Engineer: The target is uracil-DNA glycosylase: MECENLKKCPFYNDKMDIESGLGQLYKRRYCEGDKTQCARYKVFQTLGREFVPVDLYPNMHERAKKIIEQNK

The starting antibody Fv, numbered sequentially along each chain, is: VH: QVQLVQSGAEVKKPGASVKVSCKAFGYIGKSYDLHWVRQAPGQGLEWVGWIDTPDRPDKYAQKFQGRVTMTRDTSISTAYMELSRLRSDDTAVYYCARQQYDDDSANIDVWGQGTMVTVSS VL: DIQMTQSPSSVSASVGDRVTIACRASQDVGSFLNWYQQRPGKAPQLLIYAASILASGVPSRFSGSGSGTDFTLTINSLQPEDFATYYCQQLLRIATTFGGGTKLEIK

Structure prediction before any mutation:
């Protein structure tokens, strides 16, 4: 299901440096596909916007788990 | 089943240009991402740049900006790298290499055999 | 650009030894770290991708681990054909960058 945070998401709006093919893949898979698997969305939903690092990419599942564990 | 075959060795003088070709045999897939990586004698791998999809600008390493052009002729499955204003420290083996995507990541799974470019007076 | 630092720059080892090679990224690259093997006079070959996944045909004595900034390539029970140079590479961001290489020599 499409992410509700797309208008302001720095990843979706190309503000985060990434290889272009990976960028398009993640937009399809996470932003426009299944938001619940997006690392950024998981941190946002659990802890709030201020806990989402500027360099957390949608595919960084392990890093998202660590952030959530460390800030419960 | 994919193979990349590069053009033969080149000897050039400083100030000249060189154009290396890279022909793909077999099914290259939907990926158009072809990297050029060079290796000076006894040295490590150095990324030169890559050719991306037709509607996005090619990306080159900063040190080659203004001296390198990468193109592709899909009708003959061949990519090219042209390096101009050659100097002696451009002496290296130049590899073309295909990028693929797997498990939410990217890697370079097929490499050409390399083209030795020697720049000497 | 993301700097990739490999250590050691060279290592001498014997057949049967266990060898560990380290790679450190200057910025978090998640698990998006590749390893390549280059035998003398040959093109590099993909060995490991996504930090820990063996490329097709790579023997199980090779393994990769790590995430974020610190990564390790391990060769268990070194074989004669493993004497080569090994490179790590991040391919999350362009420009993609390679480590300086680790030359593995027979003792």
């Amino acid at each position: 299901m499409e992410c509700e945070n797309l208008k302001k998401c720095p990843f979706y709006n190309d503000k985060m440096d990434i290889e272009s093919g990976l960028g398009q893949l993640y937009k399809r898979r996470y932003c426009e596909g299944d938001k619940t698997q997006c690392a950024r969305y998981k941190v946002f939903q659990t802890l709030g916007r201020e806990f989402v690092p500027v360099d957390l990419y949608p595919n960084m599942h392990e890093r998202a788990k660590k952030i959530i564990e460390q800030n419960k | 089943q994919v193979q990349l075959v590069q053009s033969g060795a080149e000897v050039k003088k400083p100030g000249a240009s060189v154009k290396v070709s890279c022909k793909a045999f077999g099914y290259i897939g939907k990926s158009y991402d072809l990297h050029w990586v060079r290796q000076a004698p006894g040295q490590g791998l150095e990324w030169v740049g890559w050719i991306d999809t037709p509607d996005r600008p090619d990306k080159y390493a900063q040190k080659f900006q203004g001296r390198v052009t990468m193109t592709r002729d899909t009708s003959i499955s061949t990519a090219y790298m042209e390096l101009s204003r050659l100097r002696s420290d451009d002496t290296a083996v130049y590899y073309c290499a295909r990028q693929q995507y797997d498990d939410d990541s990217a890697n370079i799974d097929v490499w050409g055999q390399g083209t030795m470019v020697t720049v000497s007076s | 650009d993301i700097q990739m630092t490999q250590s050691p720059s060279s290592v001498s080892a014997s057949v049967g030894d266990r060898v560990t090679i380290a790679c450190r990224a200057s910025q978090d690259v998640g698990s998006f770290l590749n390893w390549y093997q280059q035998r003398p006079g040959k093109a590099p070959q993909l060995l490991i991708y996504a930090a820990s996944i063996l490329a097709s045909g790579v023997p199980s004595r090779f393994s990769g681990s790590g995430s974020g900034t610190d990564f390790t390539l391990t060769i268990n029970s070194l074989q004669p054909e493993d004497f080569a140079t090994y490179y790590c590479q991040q391919l999350l961001r362009i420009a993609t960058t390679f480590g300086g290489g680790t030359k593995l020599e027979i003792k």

Analyst: All structures and effects on binding here are a model's predictions, presumably reasonable but not measured.

Engineer: Does binding get worse or better with heavy Gln99Glu?

Analyst: Worse, the model predicts. Heavy Gln99, in CDR-H3, hydrogen-bonds to target Glu19. Glutamate loses the amide donor and brings a negative charge, so repulsion may be why this candidate has no reliable pose.

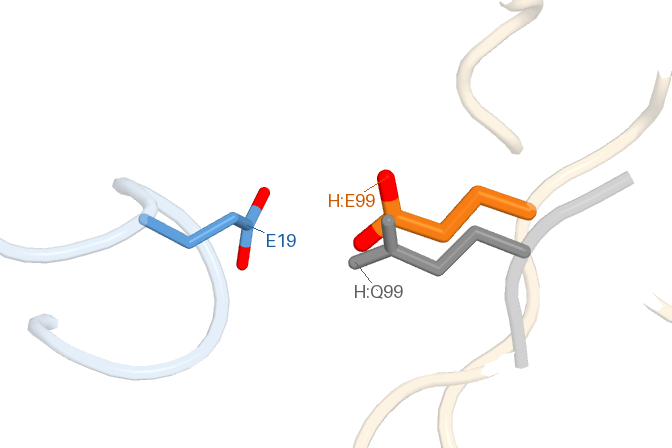
Heavy Gln99Glu beside target Glu19, with the old side chain gray, the new one orange and the target blue. These views use one predicted model apiece and draw its polar contacts as dashes; the description keeps to bonds found in a majority of the models.

Engineer: How would binding shift with light Arg93Met?

Analyst: It is predicted to weaken sharply. Light Arg93, in CDR-L3, rests against target Asp17 and Tyr57. The methionine candidate cannot be placed confidently, so the contacts leave the cause unclear.

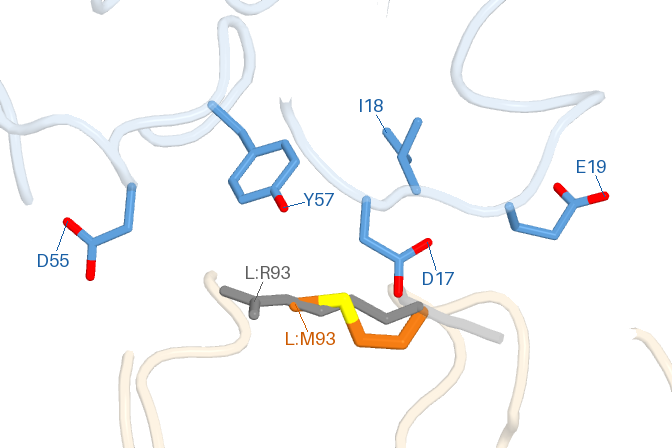
Light Arg93Met near target Asp17, Asp55 and Tyr57.

Engineer: Is heavy Gln99Arg better, worse or the same as the current lead?

Analyst: Far worse in the prediction, with no dependable pose. Arginine could complement target Glu19 in charge, but this spot may need glutamine's smaller, neutral hydrogen-bonding group.

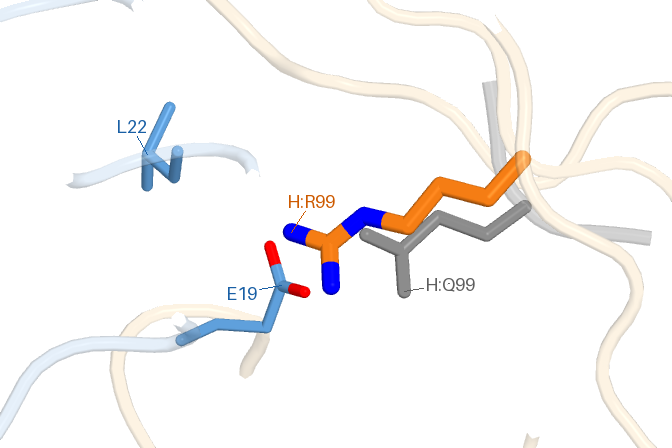
Heavy Gln99Arg near target Glu19 and Leu22.

Engineer: Would heavy Tyr101Asn with light Val29Leu leave binding unaffected?

Analyst: No, predicted binding drops steeply, and the pose becomes uncertain. Heavy Tyr101 in CDR-H3 hydrogen-bonds to target Glu19 and lies against it, Gly21 and Leu22. Light Val29 in CDR-L1 only grazes target Met60. Losing the ring seems the likelier cause, though the substitutions are not separated.

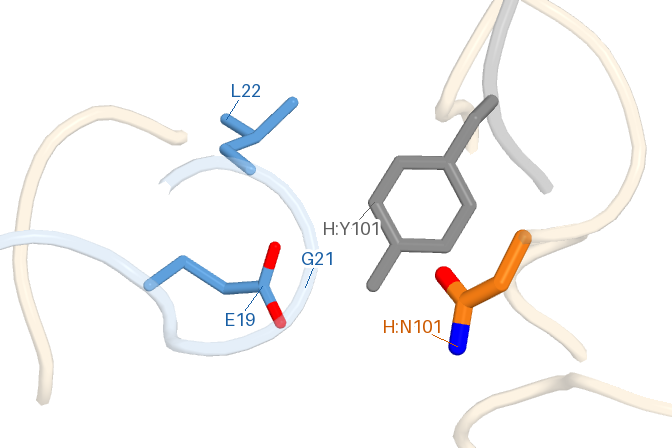
Heavy Tyr101Asn, laid onto the earlier design's pose, near target Glu19, Gly21 and Leu22.

Engineer: Assume heavy Arg56Gly is introduced. Is binding predicted to drop?

Analyst: Yes, it is predicted to drop. Heavy Arg56 in CDR-H2 hydrogen-bonds to target Ser20. Glycine removes the side chain and may loosen the loop, and no clear pose emerges.

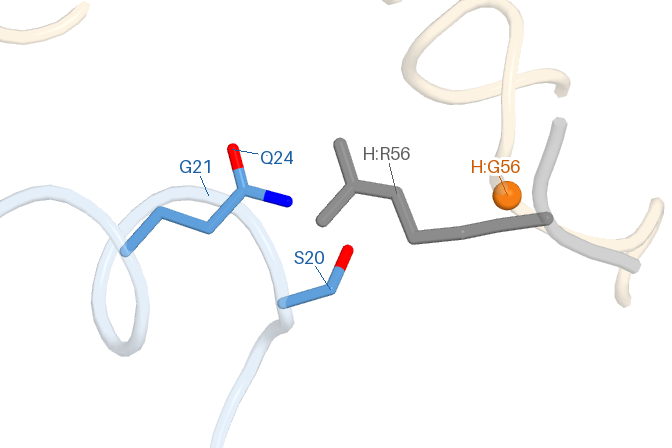
Heavy Arg56Gly near target Ser20, Gly21 and Gln24.

Engineer: Would light Ile94Ser tighten or loosen the grip?

Analyst: Tighten it, by prediction, and this becomes the current lead. This CDR-L3 position trades a nonpolar contact with target Glu19 for a hydrogen bond to target Asp17. A small hydroxyl plausibly suits that acidic patch better. Elsewhere, heavy Asp103 gains a salt bridge to target Arg29, while heavy Asp104 shifts its packing from target Arg29 to Asn59.

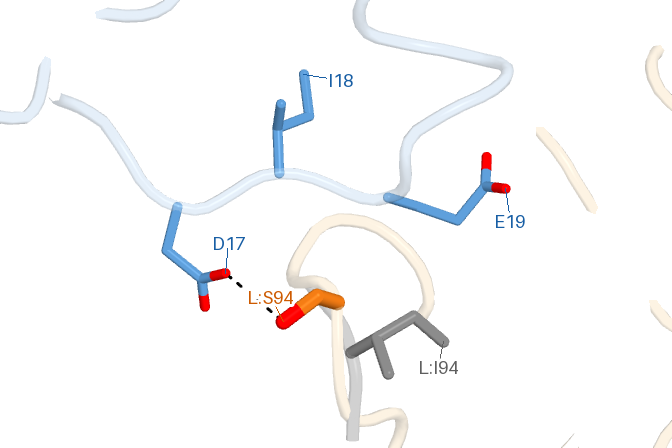
Light Ile94Ser near target Asp17, Ile18 and Glu19.

Engineer: Does binding get worse or better with heavy Trp50Arg plus light Phe32Ser?

Analyst: Much better, the model predicts, and both carry forward into the current lead. In CDR-H2, heavy Trp50 simply leans on target Glu19, whereas arginine keeps that contact and adds a salt bridge. In CDR-L1, light Ser32 gives up most of phenylalanine's contact with target Asn59. The charge pair is an appealing explanation, but neither substitution is tested alone.

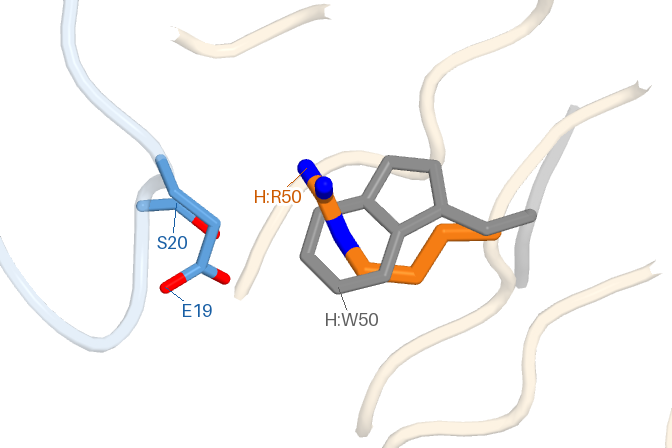
Heavy Trp50Arg near target Glu19 and Ser20.

Engineer: How would binding shift with heavy Arg50Lys and light Leu91Tyr?

Analyst: It is not expected to shift, so the current lead stays. Lysine keeps the salt bridge to target Glu19 and adds a hydrogen bond to target Ser20. Light residue 91 switches its contact from target Glu19 to Leu22. Either positive side chain seems workable at heavy 50, at least in this pairing.

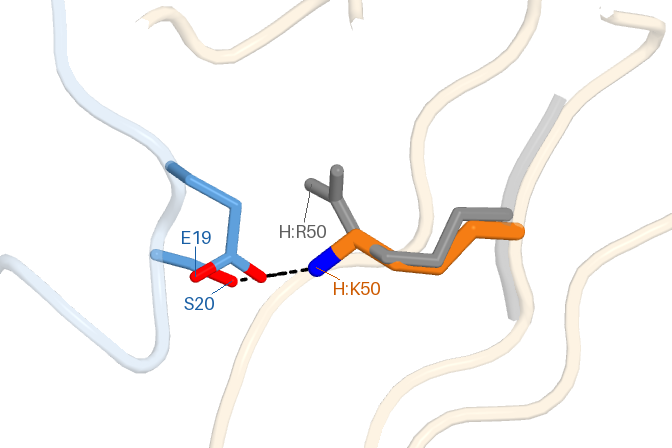
Heavy Arg50Lys near target Glu19 and Ser20.

Engineer: Is light Arg93Phe better, worse or the same as the current lead?

Analyst: About the same, as modelled. Phenylalanine lies against target Asp17 and Tyr57 as arginine does, suggesting that the current lead needs no positive charge here.

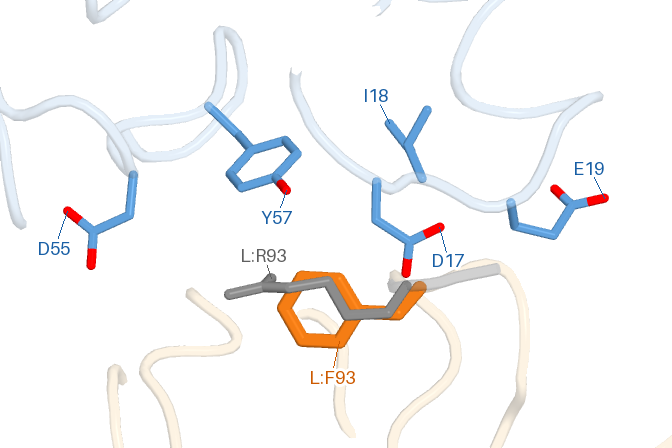
Light Arg93Phe near target Asp17 and Tyr57.

Engineer: Is it true that light Arg93Leu would leave binding unaffected?

Analyst: Yes, predicted binding is essentially unaffected. Leucine keeps the contact with target Asp17 but not Tyr57, and light Ser94 gains a backbone hydrogen bond to target Asp17. Methionine's poor showing comes in the starting design, so tolerance here may depend on the rest of the interface.

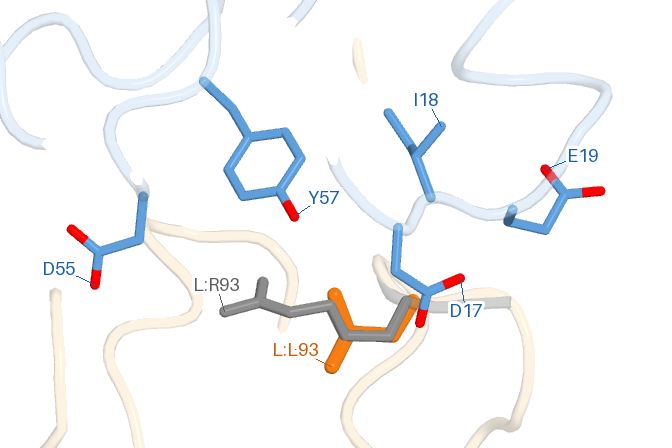
Light Arg93Leu near target Asp17 and Tyr57.

Engineer: Assume heavy Ser105Val is introduced. Is binding predicted to drop?

Analyst: No, it is predicted to stay level. This CDR-H3 serine only brushes target Leu22, and valine merely skims target Leu22 and Asn59. Neighboring heavy Asp104 loses its salt bridge to target Arg29 and its packing against target Tyr30, at no evident net cost. The current lead stands.

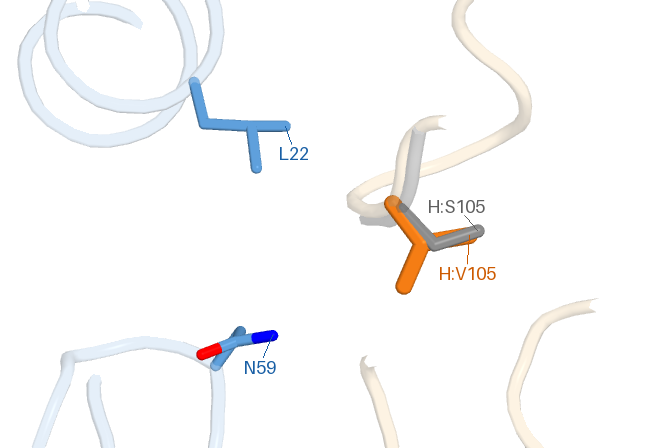
Heavy Ser105Val near target Leu22 and Asn59.

Engineer: Would heavy Asp104Tyr tighten or loosen the grip?

Analyst: Loosen it, the model says. Heavy Asp104 forms a salt bridge with target Arg29, hydrogen bonds with target Tyr30 and His61, and a backbone hydrogen bond with target Tyr26. Tyrosine just rests against target Arg29 and Tyr30. Heavy Tyr101 also loses its bond to target Glu19, so the bulk may displace CDR-H3.

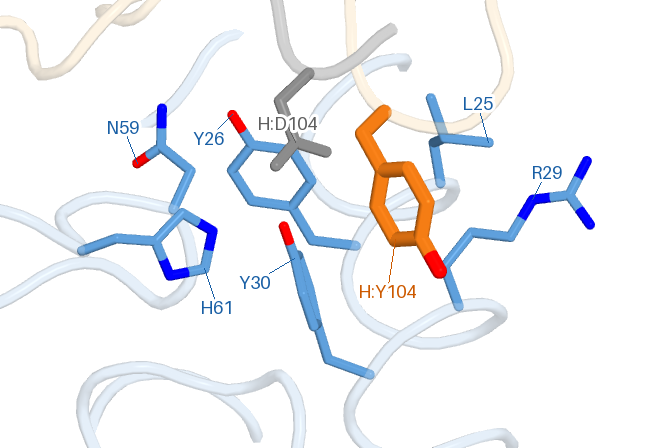
Heavy Asp104Tyr near target Tyr26, Arg29, Tyr30 and His61.

Engineer: Does binding get worse or better with heavy Asp104Trp?

Analyst: Far worse, by prediction. Tryptophan also replaces the polar network with packing against target Arg29 and Tyr30. As with tyrosine, heavy Tyr101 loses its bond to target Glu19, and both it and heavy Ala106 leave target Leu22. Large rings apparently fit poorly here.

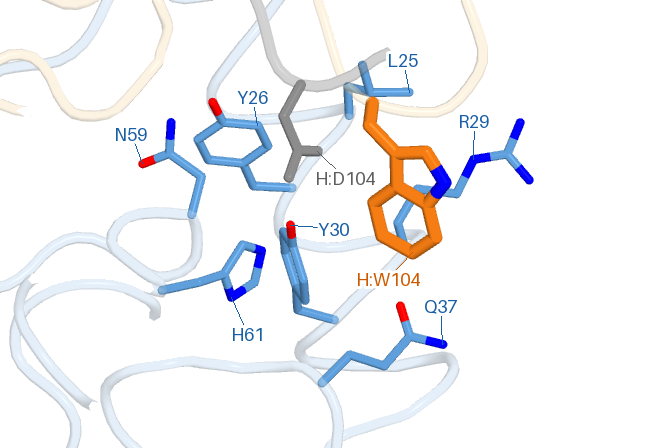
Heavy Asp104Trp near target Tyr26, Arg29, Tyr30 and His61.

Engineer: How would binding shift with heavy Tyr101His and heavy Asp104Ser?

Analyst: It is expected to weaken. Histidine preserves tyrosine's contacts with target Glu19, Gly21 and Leu22, but serine retains only the backbone bond to target Tyr26. That points to the missing carboxylate, although histidine may share the blame.

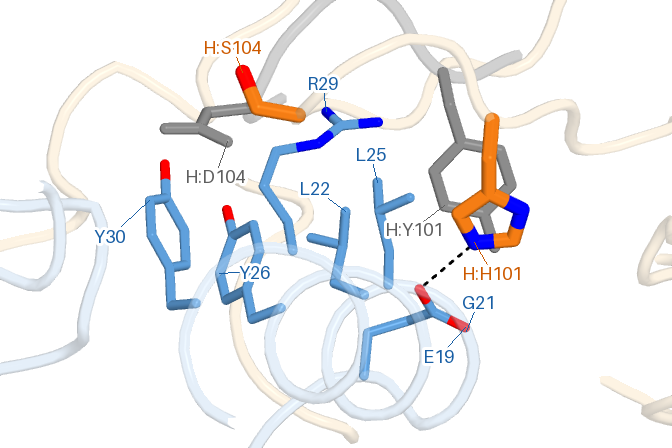
Heavy Tyr101His and Asp104Ser near target Glu19, Leu22, Tyr26 and Arg29.

Engineer: Is light Ser94Phe better, worse or the same as the current lead?

Analyst: Worse, as computed. The hydrogen bond to target Asp17 gives way to contact with target Ile18, and heavy Tyr101 loses its bond to target Glu19. Like isoleucine, phenylalanine may be too bulky and nonpolar for this spot.

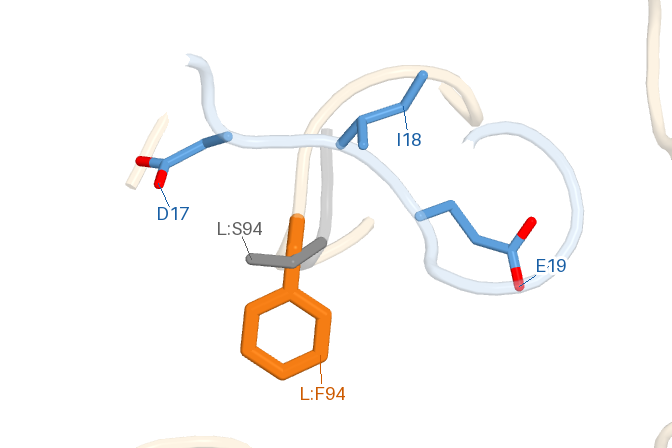
Light Ser94Phe near target Asp17, Ile18 and Glu19.

Engineer: Would heavy Ala106Met leave binding unaffected?

Analyst: No, predicted binding drops. Alanine sits against target Leu22, while the longer methionine reaches target Glu19 instead. Heavy Asp103 and Asp104 lose hydrogen bonds to target Arg29 and His61 respectively, suggesting that the extra length disturbs CDR-H3.

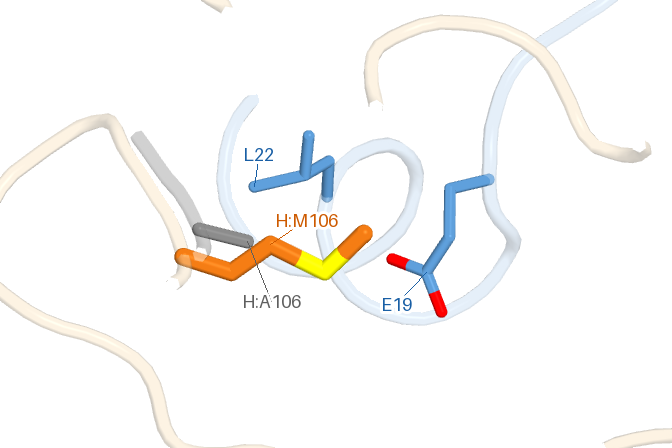
Heavy Ala106Met near target Glu19 and Leu22.

Engineer: Assume heavy Arg50Glu and light Ser94Arg are introduced. Is binding predicted to drop?

Analyst: Yes, it is predicted to drop. Light Arg94 gains a salt bridge to target Asp17, but heavy Glu50 replaces the one to target Glu19 with two negative charges close together. Heavy Tyr101 also loses its hydrogen bond there. Repulsion plausibly outweighs the gain, though neither substitution is isolated.

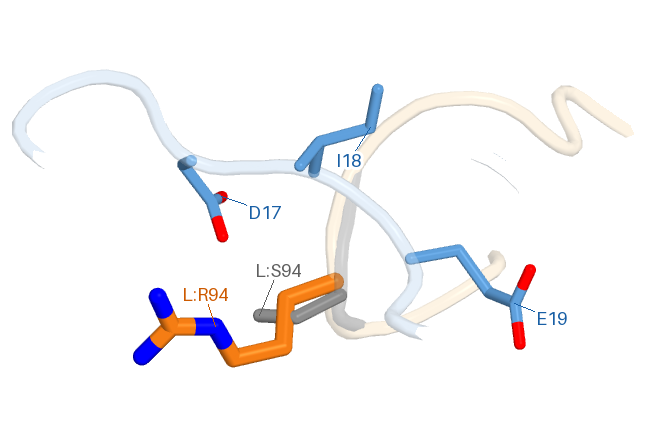
Light Ser94Arg near target Asp17, Ile18 and Glu19.

Engineer: Which candidate is best overall?

Analyst: The one carrying light Ile94Ser, heavy Trp50Arg and light Phe32Ser. It has a confidently modelled interface and is predicted to bind far better than the start: VH: QVQLVQSGAEVKKPGASVKVSCKAFGYIGKSYDLHWVRQAPGQGLEWVGRIDTPDRPDKYAQKFQGRVTMTRDTSISTAYMELSRLRSDDTAVYYCARQQYDDDSANIDVWGQGTMVTVSS VL: DIQMTQSPSSVSASVGDRVTIACRASQDVGSSLNWYQQRPGKAPQLLIYAASILASGVPSRFSGSGSGTDFTLTINSLQPEDFATYYCQQLLRSATTFGGGTKLEIK

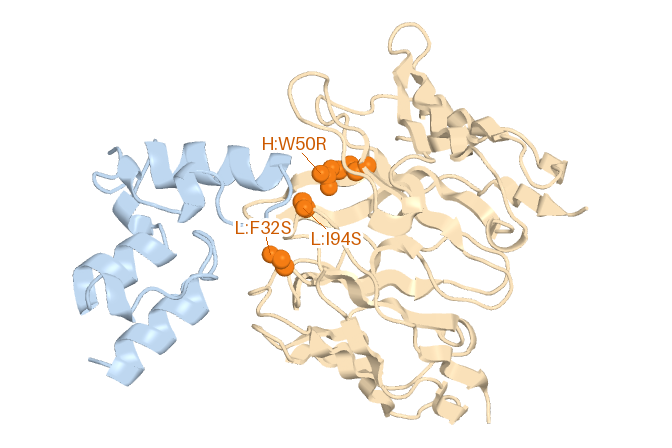
The final complex, with the target pale blue, the binder pale orange and the substituted side chains as orange spheres.

Engineer: What does this target want from a binder?

Analyst: The predictions favor surrounding target Glu19 with a positive side chain at heavy 50, a neutral amide at heavy 99 and a hydrogen-bonding ring at heavy 101. They also favor aspartate at heavy 104 facing target Arg29, Tyr30 and His61, a small residue at heavy 106 against target Leu22, and a small hydroxyl at light 94 for target Asp17. Heavy Arg56 is worth keeping beside target Ser20. Heavy 105 and light 93 tolerate some change in the improved design.

They disfavor either charge at heavy 99, glycine at heavy 56, bulky side chains at heavy 104, heavy 106 or light 94, and probably an acid at heavy 50.